Interviewer: What is the target?

Designer: It is uS4, a small ribosomal subunit protein from TACK group archaea. The site is a helical surface, with exposed leucines bordered by charged residues and a loop.

Interviewer: The target sequence is MGDPKRPRKKYETPFKPWDKALLEEELRLVGKYGLRNKRELRRFTAELKRIRDLARKSFGMPEEERNRVISQLVSKLYKMGVIDNPNATADDILKLTVEDLLKRRLQTIVYEKGLAKTIHQARQLIVHGHIVIGDRVVDRPNKIVYRDEEDLVRINPRSPLSNPDHPIWEWRREQAQAGAQAQEGVSQAE

The starting 66-residue minibinder is HEEEEEEEEYTEEELMEMFGVDDPDFLEDMMEQAEDFLEDYGLYGISRKIFLYYVKKLIEANRENQ

Backbone model:
């Protein structure tokens, strides 16, 4: 709790320097991962806090219980794809950032797999039912994609967007055509 | 020295050129998202110049993965 503001100051007090830095970091995360607002981001910062708090609490447990708790937490995080080491330690868990969770969101996975041109388009595809995981439509951008589900993320085959000639995919066809022109030029020089 | 001009009203096309965007719907979405985000932080009555600064930051962050 900082000092109270003095009476009779102008009503539009400038943001404090460290508040500005926090705001700009959260704005960066919202933009980078295509979140809609601070509430959506807060869900992930709260989950990270819960994970870190459990790992921290484990240091006060008897060794056998600590090992069981950490092993279970590590197993869960590894299955979620949040960590790549199935034998991670409590210290490794304490080093996690919110970006490690945000990278597992369906919206992020759709964008990074190249199923969408932009993170914004990725969100639109999901919300409108054009993305499946395996055989089921998933319309929640914040769905966590587990490690073993990552390769099952694709365009819904029952969607009109499954047609590769659909106008929405023009950017893909243009990229493929540019690559084919470059490849064809090299082959013809032979 | 410190005061160039009063706050300018930019056309949509000027903003698109200024931010390097080619989709007016994307620009509108980014500006609306920035406004909502700043409201969540209780930032009211900021100048147009400061608002556009945060719009630019949001657009840059959106492109960070490109």
């Amino acid at each position: 709790m900082g000092d109270p503001k003095r009476p009779r100051k102008k009503y539009e007090t400038p943001f404090k320097p460290w508040d500005k830095a926090l705001l700009e970091e959260e704005l960066r995360l919202v933009g980078k991962y295509g979140l809609r607002n601070k509430r959506e981001l807060r869900r992930f910062t709260a989950e990270l806090k819960r994970i870190r708090d459990l790992a921290r609490k484990s240091f006060g447990m008897p060794e056998e219980e600590r090992n069981r708790v950490i092993s279970q937490l590590v197993s869960k995080l590894y299955k979620m794809g949040v960590i790549d080491n199935p034998n991670a330690t409590a210290d490794d868990i304490l080093k996690l950032t919110v970006e490690d969770l945000l990278k597992r969101r369906l919206q992020t996975i759709v964008y990074e797999k190249g199923l969408a041109k932009t993170i914004h388009q990725a969100r639109q595809l999901i919300v409108h039912g054009h993305i499946v995981i395996g055989d089921r439509v998933v319309d929640r951008p914040n769905k966590i994609v587990y490690r073993d589900e990552e390769d099952l993320v694709r365009i819904n085959p029952r969607s009109p967007l499954s047609n590769p000639d659909h106008p929405i995919w023009e950017w893909r066809r243009e990229q493929a055509q540019a690559g084919a022109q470059a490849q064809e030029g090299v082959s013809q020089a032979e | 020295h410190e005061e160039e001009e009063e706050e300018e009203e930019y056309t949509e096309e000027e903003l698109m050129e200024m931010f390097g965007v080619d989709d007016p719907d994307f620009l509108e979405d980014m500006m609306e998202q920035a406004e909502d985000f700043l409201e969540d932080y209780g930032l009211y009555g900021i100048s147009r110049k400061i608002f556009l600064y945060y719009v630019k930051k949001l657009i840059e962050a959106n492109r960070e993965n490109q």

Designer: All structures and binding effects here are computed rather than measured, and may be mistaken. Each trial mutates the template, meaning the best binder so far.

Interviewer: What does K57R/A61I do in helix 3?

Designer: Lys57 grazes target Glu24 and Leu27, and Ala61 rests against target Arg28 and Gly31. The modelled interaction is about unchanged, so the template stays. Arg57 gains a salt bridge to target Glu24 and Ile61 packs more broadly, but the binder shifts and loses its bridge to target Arg28, perhaps cancelling the gain.

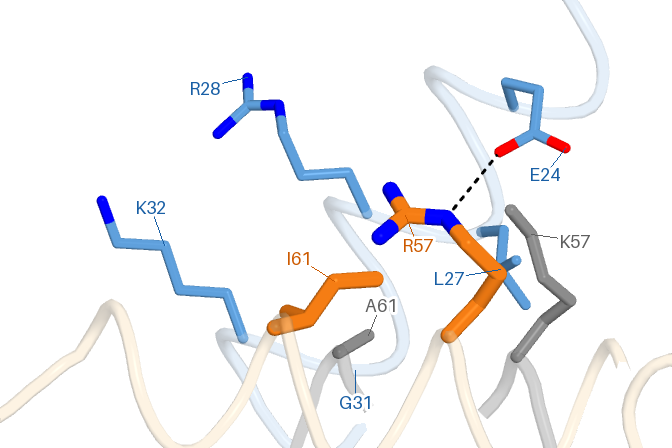
A61I/K57R beside target Glu24, Leu27 and Arg28, with old side chains gray, new ones orange and target residues blue. These views use one predicted model apiece and draw its polar contacts as dashes; the discussion ignores those that don't recur across predictions.

Interviewer: And M30V/Q33L/I46P/N62A?

Designer: Gln33 in helix 2 and Asn62 in helix 3 hydrogen-bond to target backbone, while Met30 and Ile46 lack steady contacts. The modelled interaction gets stronger, making this the template. Leu33 lies against target Val30 and Asn37, and binder Asp40 pairs with target Lys38 and Arg42. Both changes may help, though no mutation is isolated.

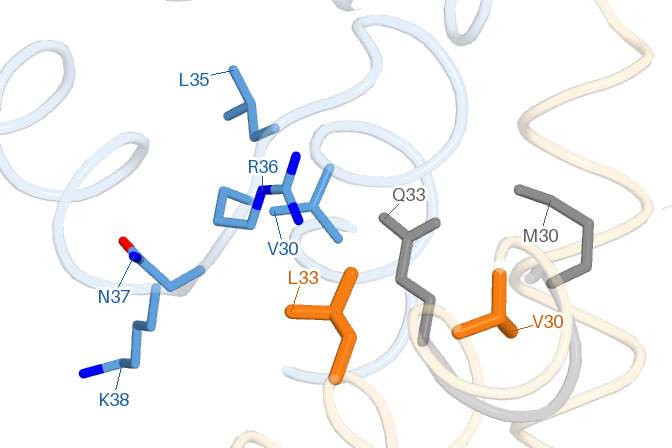
Q33L/M30V near target Val30, Leu35 and Asn37.

Interviewer: What about I50E?

Designer: Ile50, in helix 3, brushes target Glu12. The modelled interaction strengthens, and Glu50 is kept. It sits near that like-charged glutamate, which does not explain the gain. Added packing by binder Tyr41 and Tyr53 might.

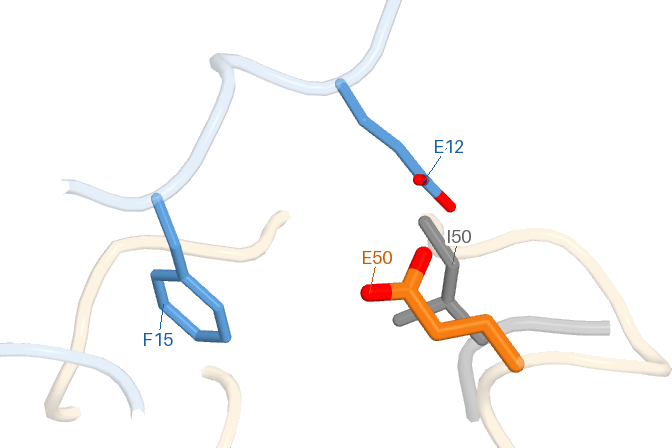
I50E near target Glu12 and Phe15.

Interviewer: And L58A?

Designer: Leu58, in helix 3, leans on target Leu27. The modelled interaction becomes far weaker, with no reliable placement of the binder. Alanine probably leaves a hydrophobic gap in this template.

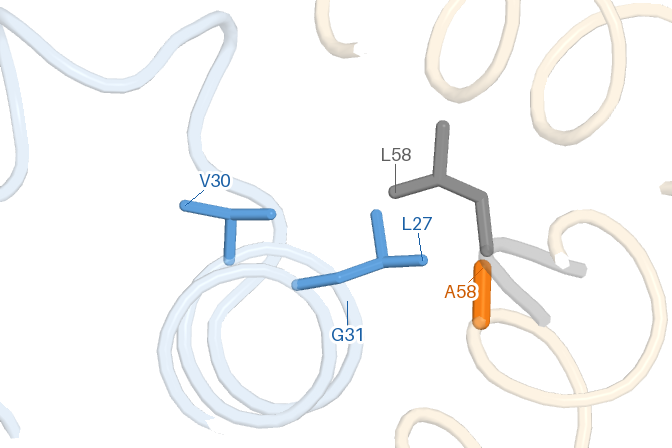
L58A beside target Leu27, Val30 and Gly31.

Interviewer: How does D36Y/P46H/E50Y fare?

Designer: Asp36, in helix 2, forms a salt bridge with target Lys38. Loop residue Pro46 has no steady partner, and Glu50 neighbors target Glu12. The result is a much weaker modelled interaction and an uncertain pose. Losing the bridge may contribute.

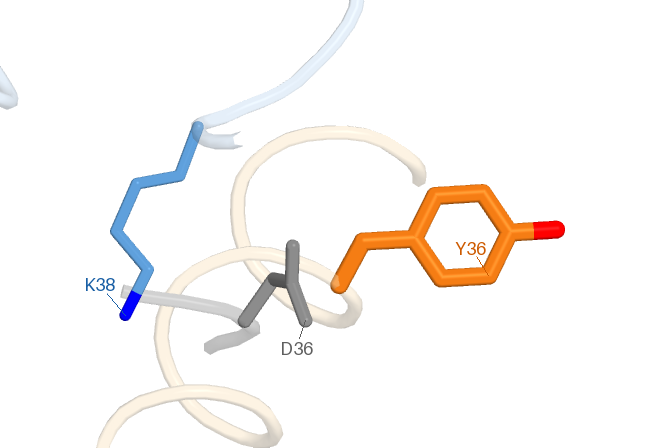
D36Y beside target Lys38.

Interviewer: And D36E/F37L/R48Y/E50K?

Designer: Next to Asp36 and its bridge, Phe37 nestles among target residues including Leu27, Val30 and Leu41. Arg48 has no steady partner, and Glu50 is near target Glu12. The modelled interaction weakens sharply. The binder shifts, the bridge disappears and Leu37 reaches only target Leu27, suggesting leucine cannot fill the ring's space.

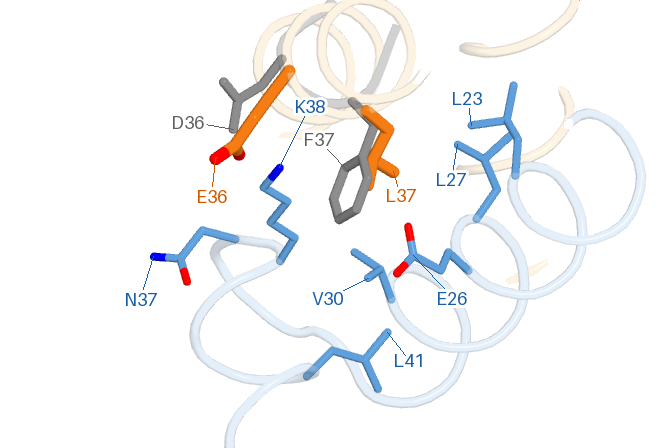
F37L/D36E among target Leu27, Val30, Lys38 and Leu41.

Interviewer: What happens with L33F/F37W/L38I?

Designer: Leu33 and Phe37 both cover target Val30, while Leu38 skims target Leu23. The modelled interaction is far weaker, and no dependable pose emerges. The larger rings may crowd this face of helix 2.

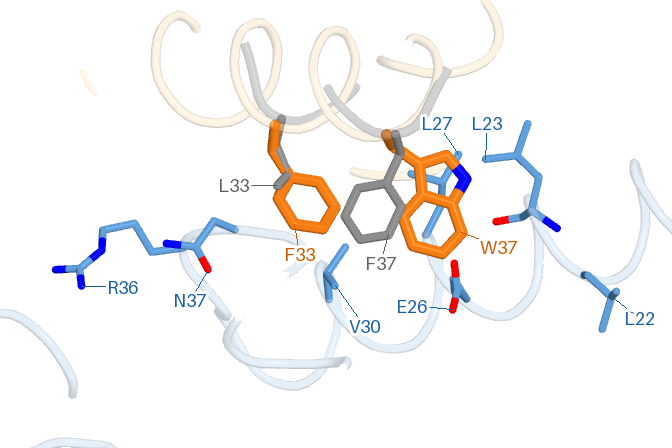
F37W/L33F overlaid on the earlier pose, near target Leu27, Val30 and Asn37.

Interviewer: And Y41R/L43W/G45R?

Designer: Tyr41 lies against target Leu22 and Leu23 and hydrogen-bonds to target Glu26. In the following loop, Leu43 touches target Phe15, and Gly45 lacks steady contact. These mutations greatly weaken the modelled interaction, leaving the placement unclear. Arginine may be a poor substitute for tyrosine's ring and hydroxyl.

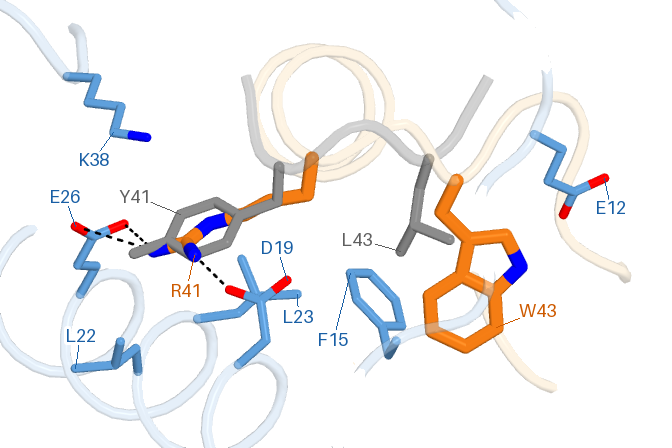
Y41R/L43W near target Phe15, Leu22, Leu23 and Glu26.

Interviewer: What of D40Q/G45H/E50F?

Designer: Asp40 touches target Lys38 and pairs with target Arg42. Gly45 has no steady partner, and Glu50 lies near target Glu12. The modelled interaction gets much weaker, without a trustworthy pose. Neutral glutamine cannot keep the salt bridge, which is one possible cause.

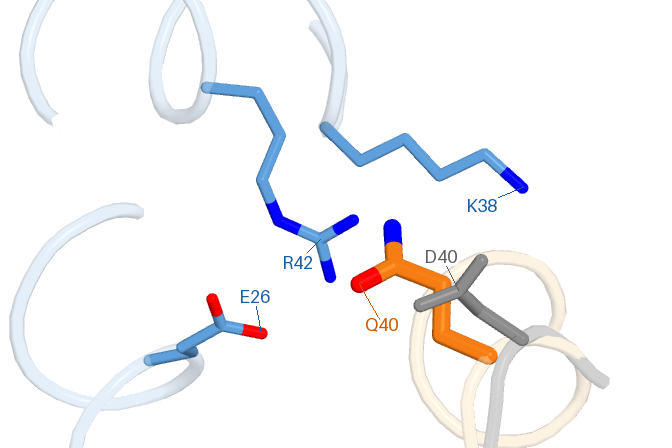
D40Q overlaid on the earlier pose, near target Glu26, Lys38 and Arg42.

Interviewer: And F26H/E50D/A61W/E64Y?

Designer: Phe26, in helix 2, touches target His120, and Glu50 neighbors target Glu12. Ala61 and Glu64 both meet target Arg28, the latter through a salt bridge. The modelled interaction comes out far weaker. Trp61 adds packing against target Leu27, but Tyr64 loses steady contact and binder Tyr53 releases target Glu24. Those polar losses probably outweigh the packing.

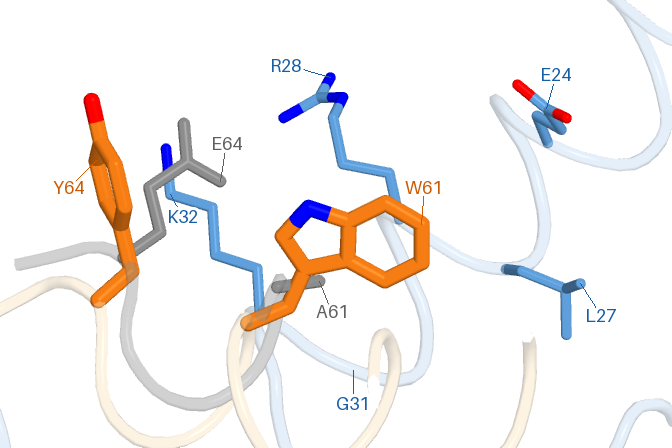
A61W/E64Y near target Leu27, Arg28 and Lys32.

Interviewer: What about D36E alone?

Designer: Asp36 pairs with the charge of target Lys38. The modelled interaction grows stronger, and Glu36 joins the template. It rests against target Asn37 and Lys38 and hydrogen-bonds to the latter's backbone, plausibly thanks to its longer reach. A losing combination can therefore hide a useful mutation.

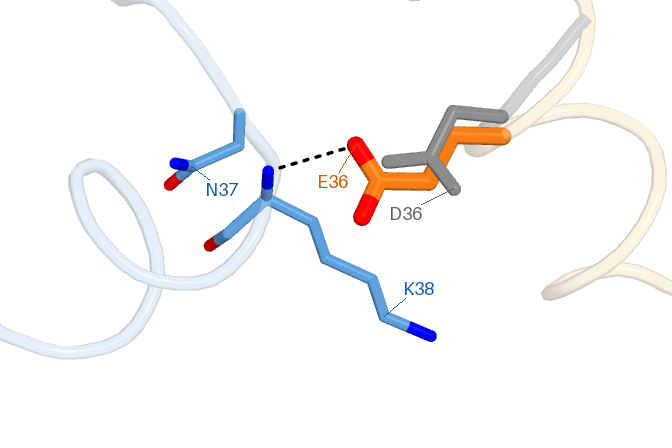
D36E beside target Asn37 and Lys38.

Interviewer: And F37L/E50K/A61G?

Designer: Phe37 reaches from target Leu27 to Leu41, Ala61 touches target Arg28 and Gly31, and Glu50 now lacks steady contact. A far weaker modelled interaction follows. Leu37 misses target Glu26, Lys38 and Leu41, and binder Glu36 loses its hydrogen bond. Suspicion again falls on the missing ring.

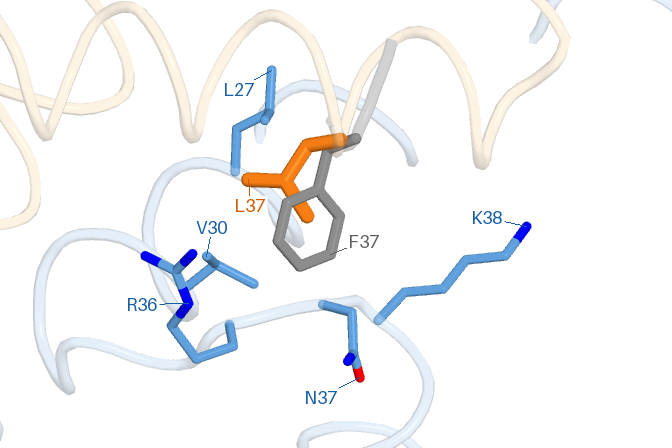
F37L near target Leu27, Val30 and Asn37, with the old binder overlaid on the new pose.

Interviewer: How about F26H/F37Y/D40F/A62L?

Designer: Phe26 meets target His120, Phe37 fills the hydrophobic patch, Asp40 bridges target Lys38 and Arg42, and Ala62 grazes target Gly31. The modelled interaction weakens greatly, and the pose is unresolved. Burying a hydroxyl or removing the bridges could be responsible.

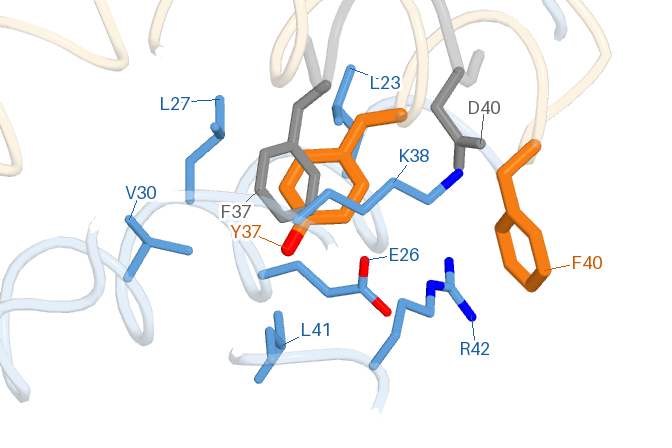
F37Y/D40F near target Leu27, Lys38 and Arg42.

Interviewer: And F26V/E35D/E39R/R48K?

Designer: Phe26 touches target His120. Glu35 pairs with target Arg8, which Glu39 brushes, and Arg48 has no steady partner. Here the modelled interaction is much weaker, with no reliable pose. Shortening one acid and reversing the other's charge may be unfavorable beside that target arginine.

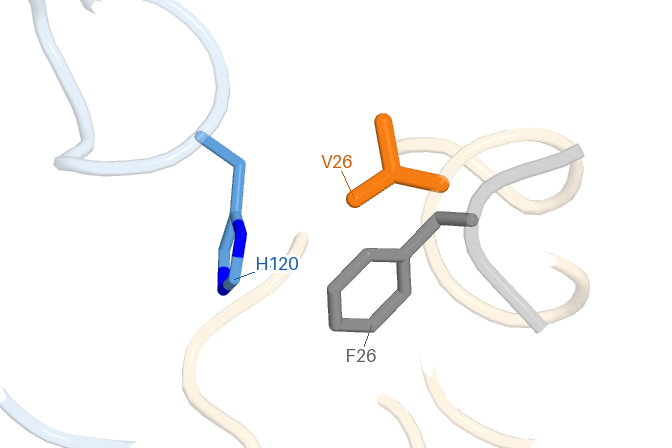
F26V beside target His120.

Interviewer: What does G45N/A61G do?

Designer: Gly45 skims target Arg8 and Lys9, and Ala61 sits against target Arg28 and Gly31. The pair strengthens the modelled interaction and is carried forward. Asn45 makes no steady contact, while Gly61 forms a backbone-to-backbone hydrogen bond with target Lys32. Removing the methyl may allow a closer approach.

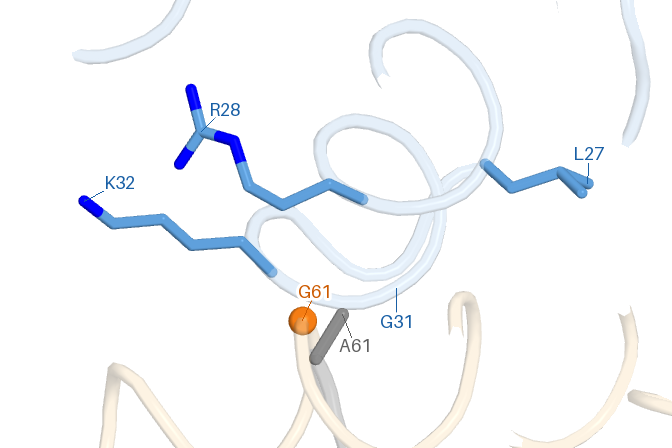
A61G near target Arg28, Gly31 and Lys32.

Interviewer: And F26E/A34I/L58A?

Designer: Phe26 now lacks steady contact, Ala34 grazes target Leu27, and Leu58 covers target Leu27, Val30 and Gly31. The modelled interaction gets stronger, giving a new template. Binder Glu26 hydrogen-bonds to target Gln124, and both Ile34 and Ala58 touch target Leu27. The pose shifts, losing Gly61's bond but bringing a binder loop against target Thr118 and His120. Ile34 may replace the bulk that L58A removes, which would explain the contrast with L58A alone.

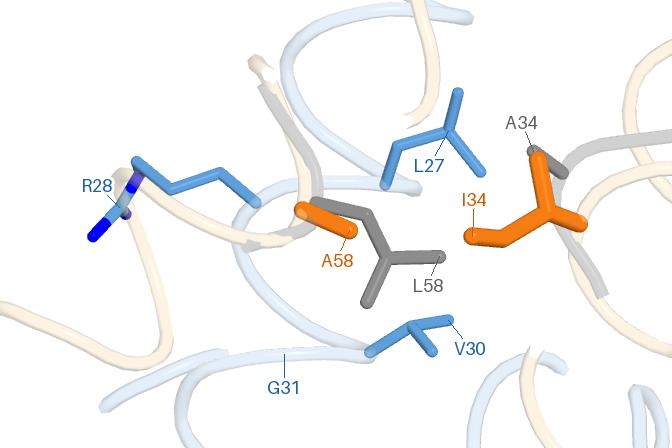
L58A/A34I around target Leu27, Val30 and Gly31.

Interviewer: What about E7D/K56R?

Designer: Neither Glu7, in a loop, nor Lys56, in helix 3, steadily touches the target. The modelled interaction stays about level, and the template stands. The replacements keep their charges and also lack contacts, which probably explains it.

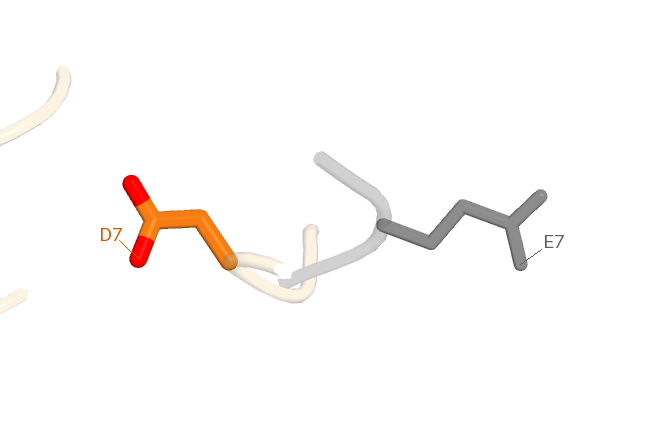
E7D with the old binder overlaid on the new pose and no target residue close enough to draw.

Interviewer: Which design is best overall?

Designer: The template that gains F26E/A34I/L58A, with a confidently predicted interface and a far stronger modelled interaction than the start.

Its sequence is HEEEEEEEEYTEEELMEMFGVDDPDELEDVMELIEEFLEDYGLYNPSRKEFLYYVKKAIEGARENQ

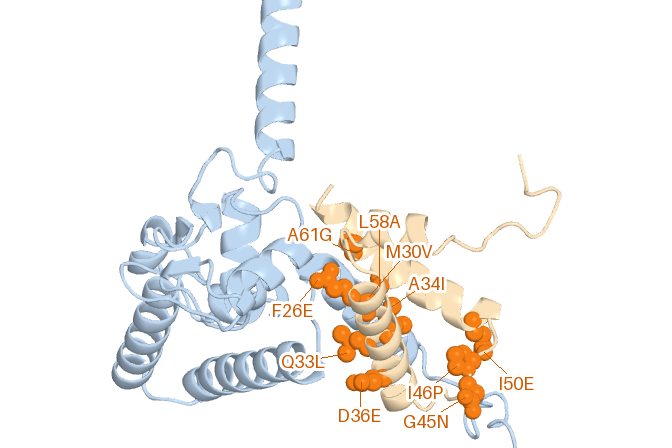
The final complex, with the target pale blue, the binder pale orange and side chains that differ from the start as orange spheres.

Interviewer: What does this target want from a binder?

Designer: The predictions favor a hydrophobic face over target Leu23, Leu27 and Val30, built from binder Phe37 with Leu33, Ile34, Leu38 and Tyr54. Beside it, binder Tyr41 and Tyr53 hydrogen-bond to target Glu26 and Glu24, and binder Asn65 holds target Lys32 and Tyr111. Acids suit the basic rim, with binder Glu36 and Asp40 by target Lys38, Asp29 by target Arg36, and Glu64 by target Arg28.

They disfavor combinations that replace binder Phe37 or Tyr41 or remove the acids at 36, 40 or 64. They also disfavor shrinking binder Leu58 alone, although alanine works there in a combination that adds bulk at 34.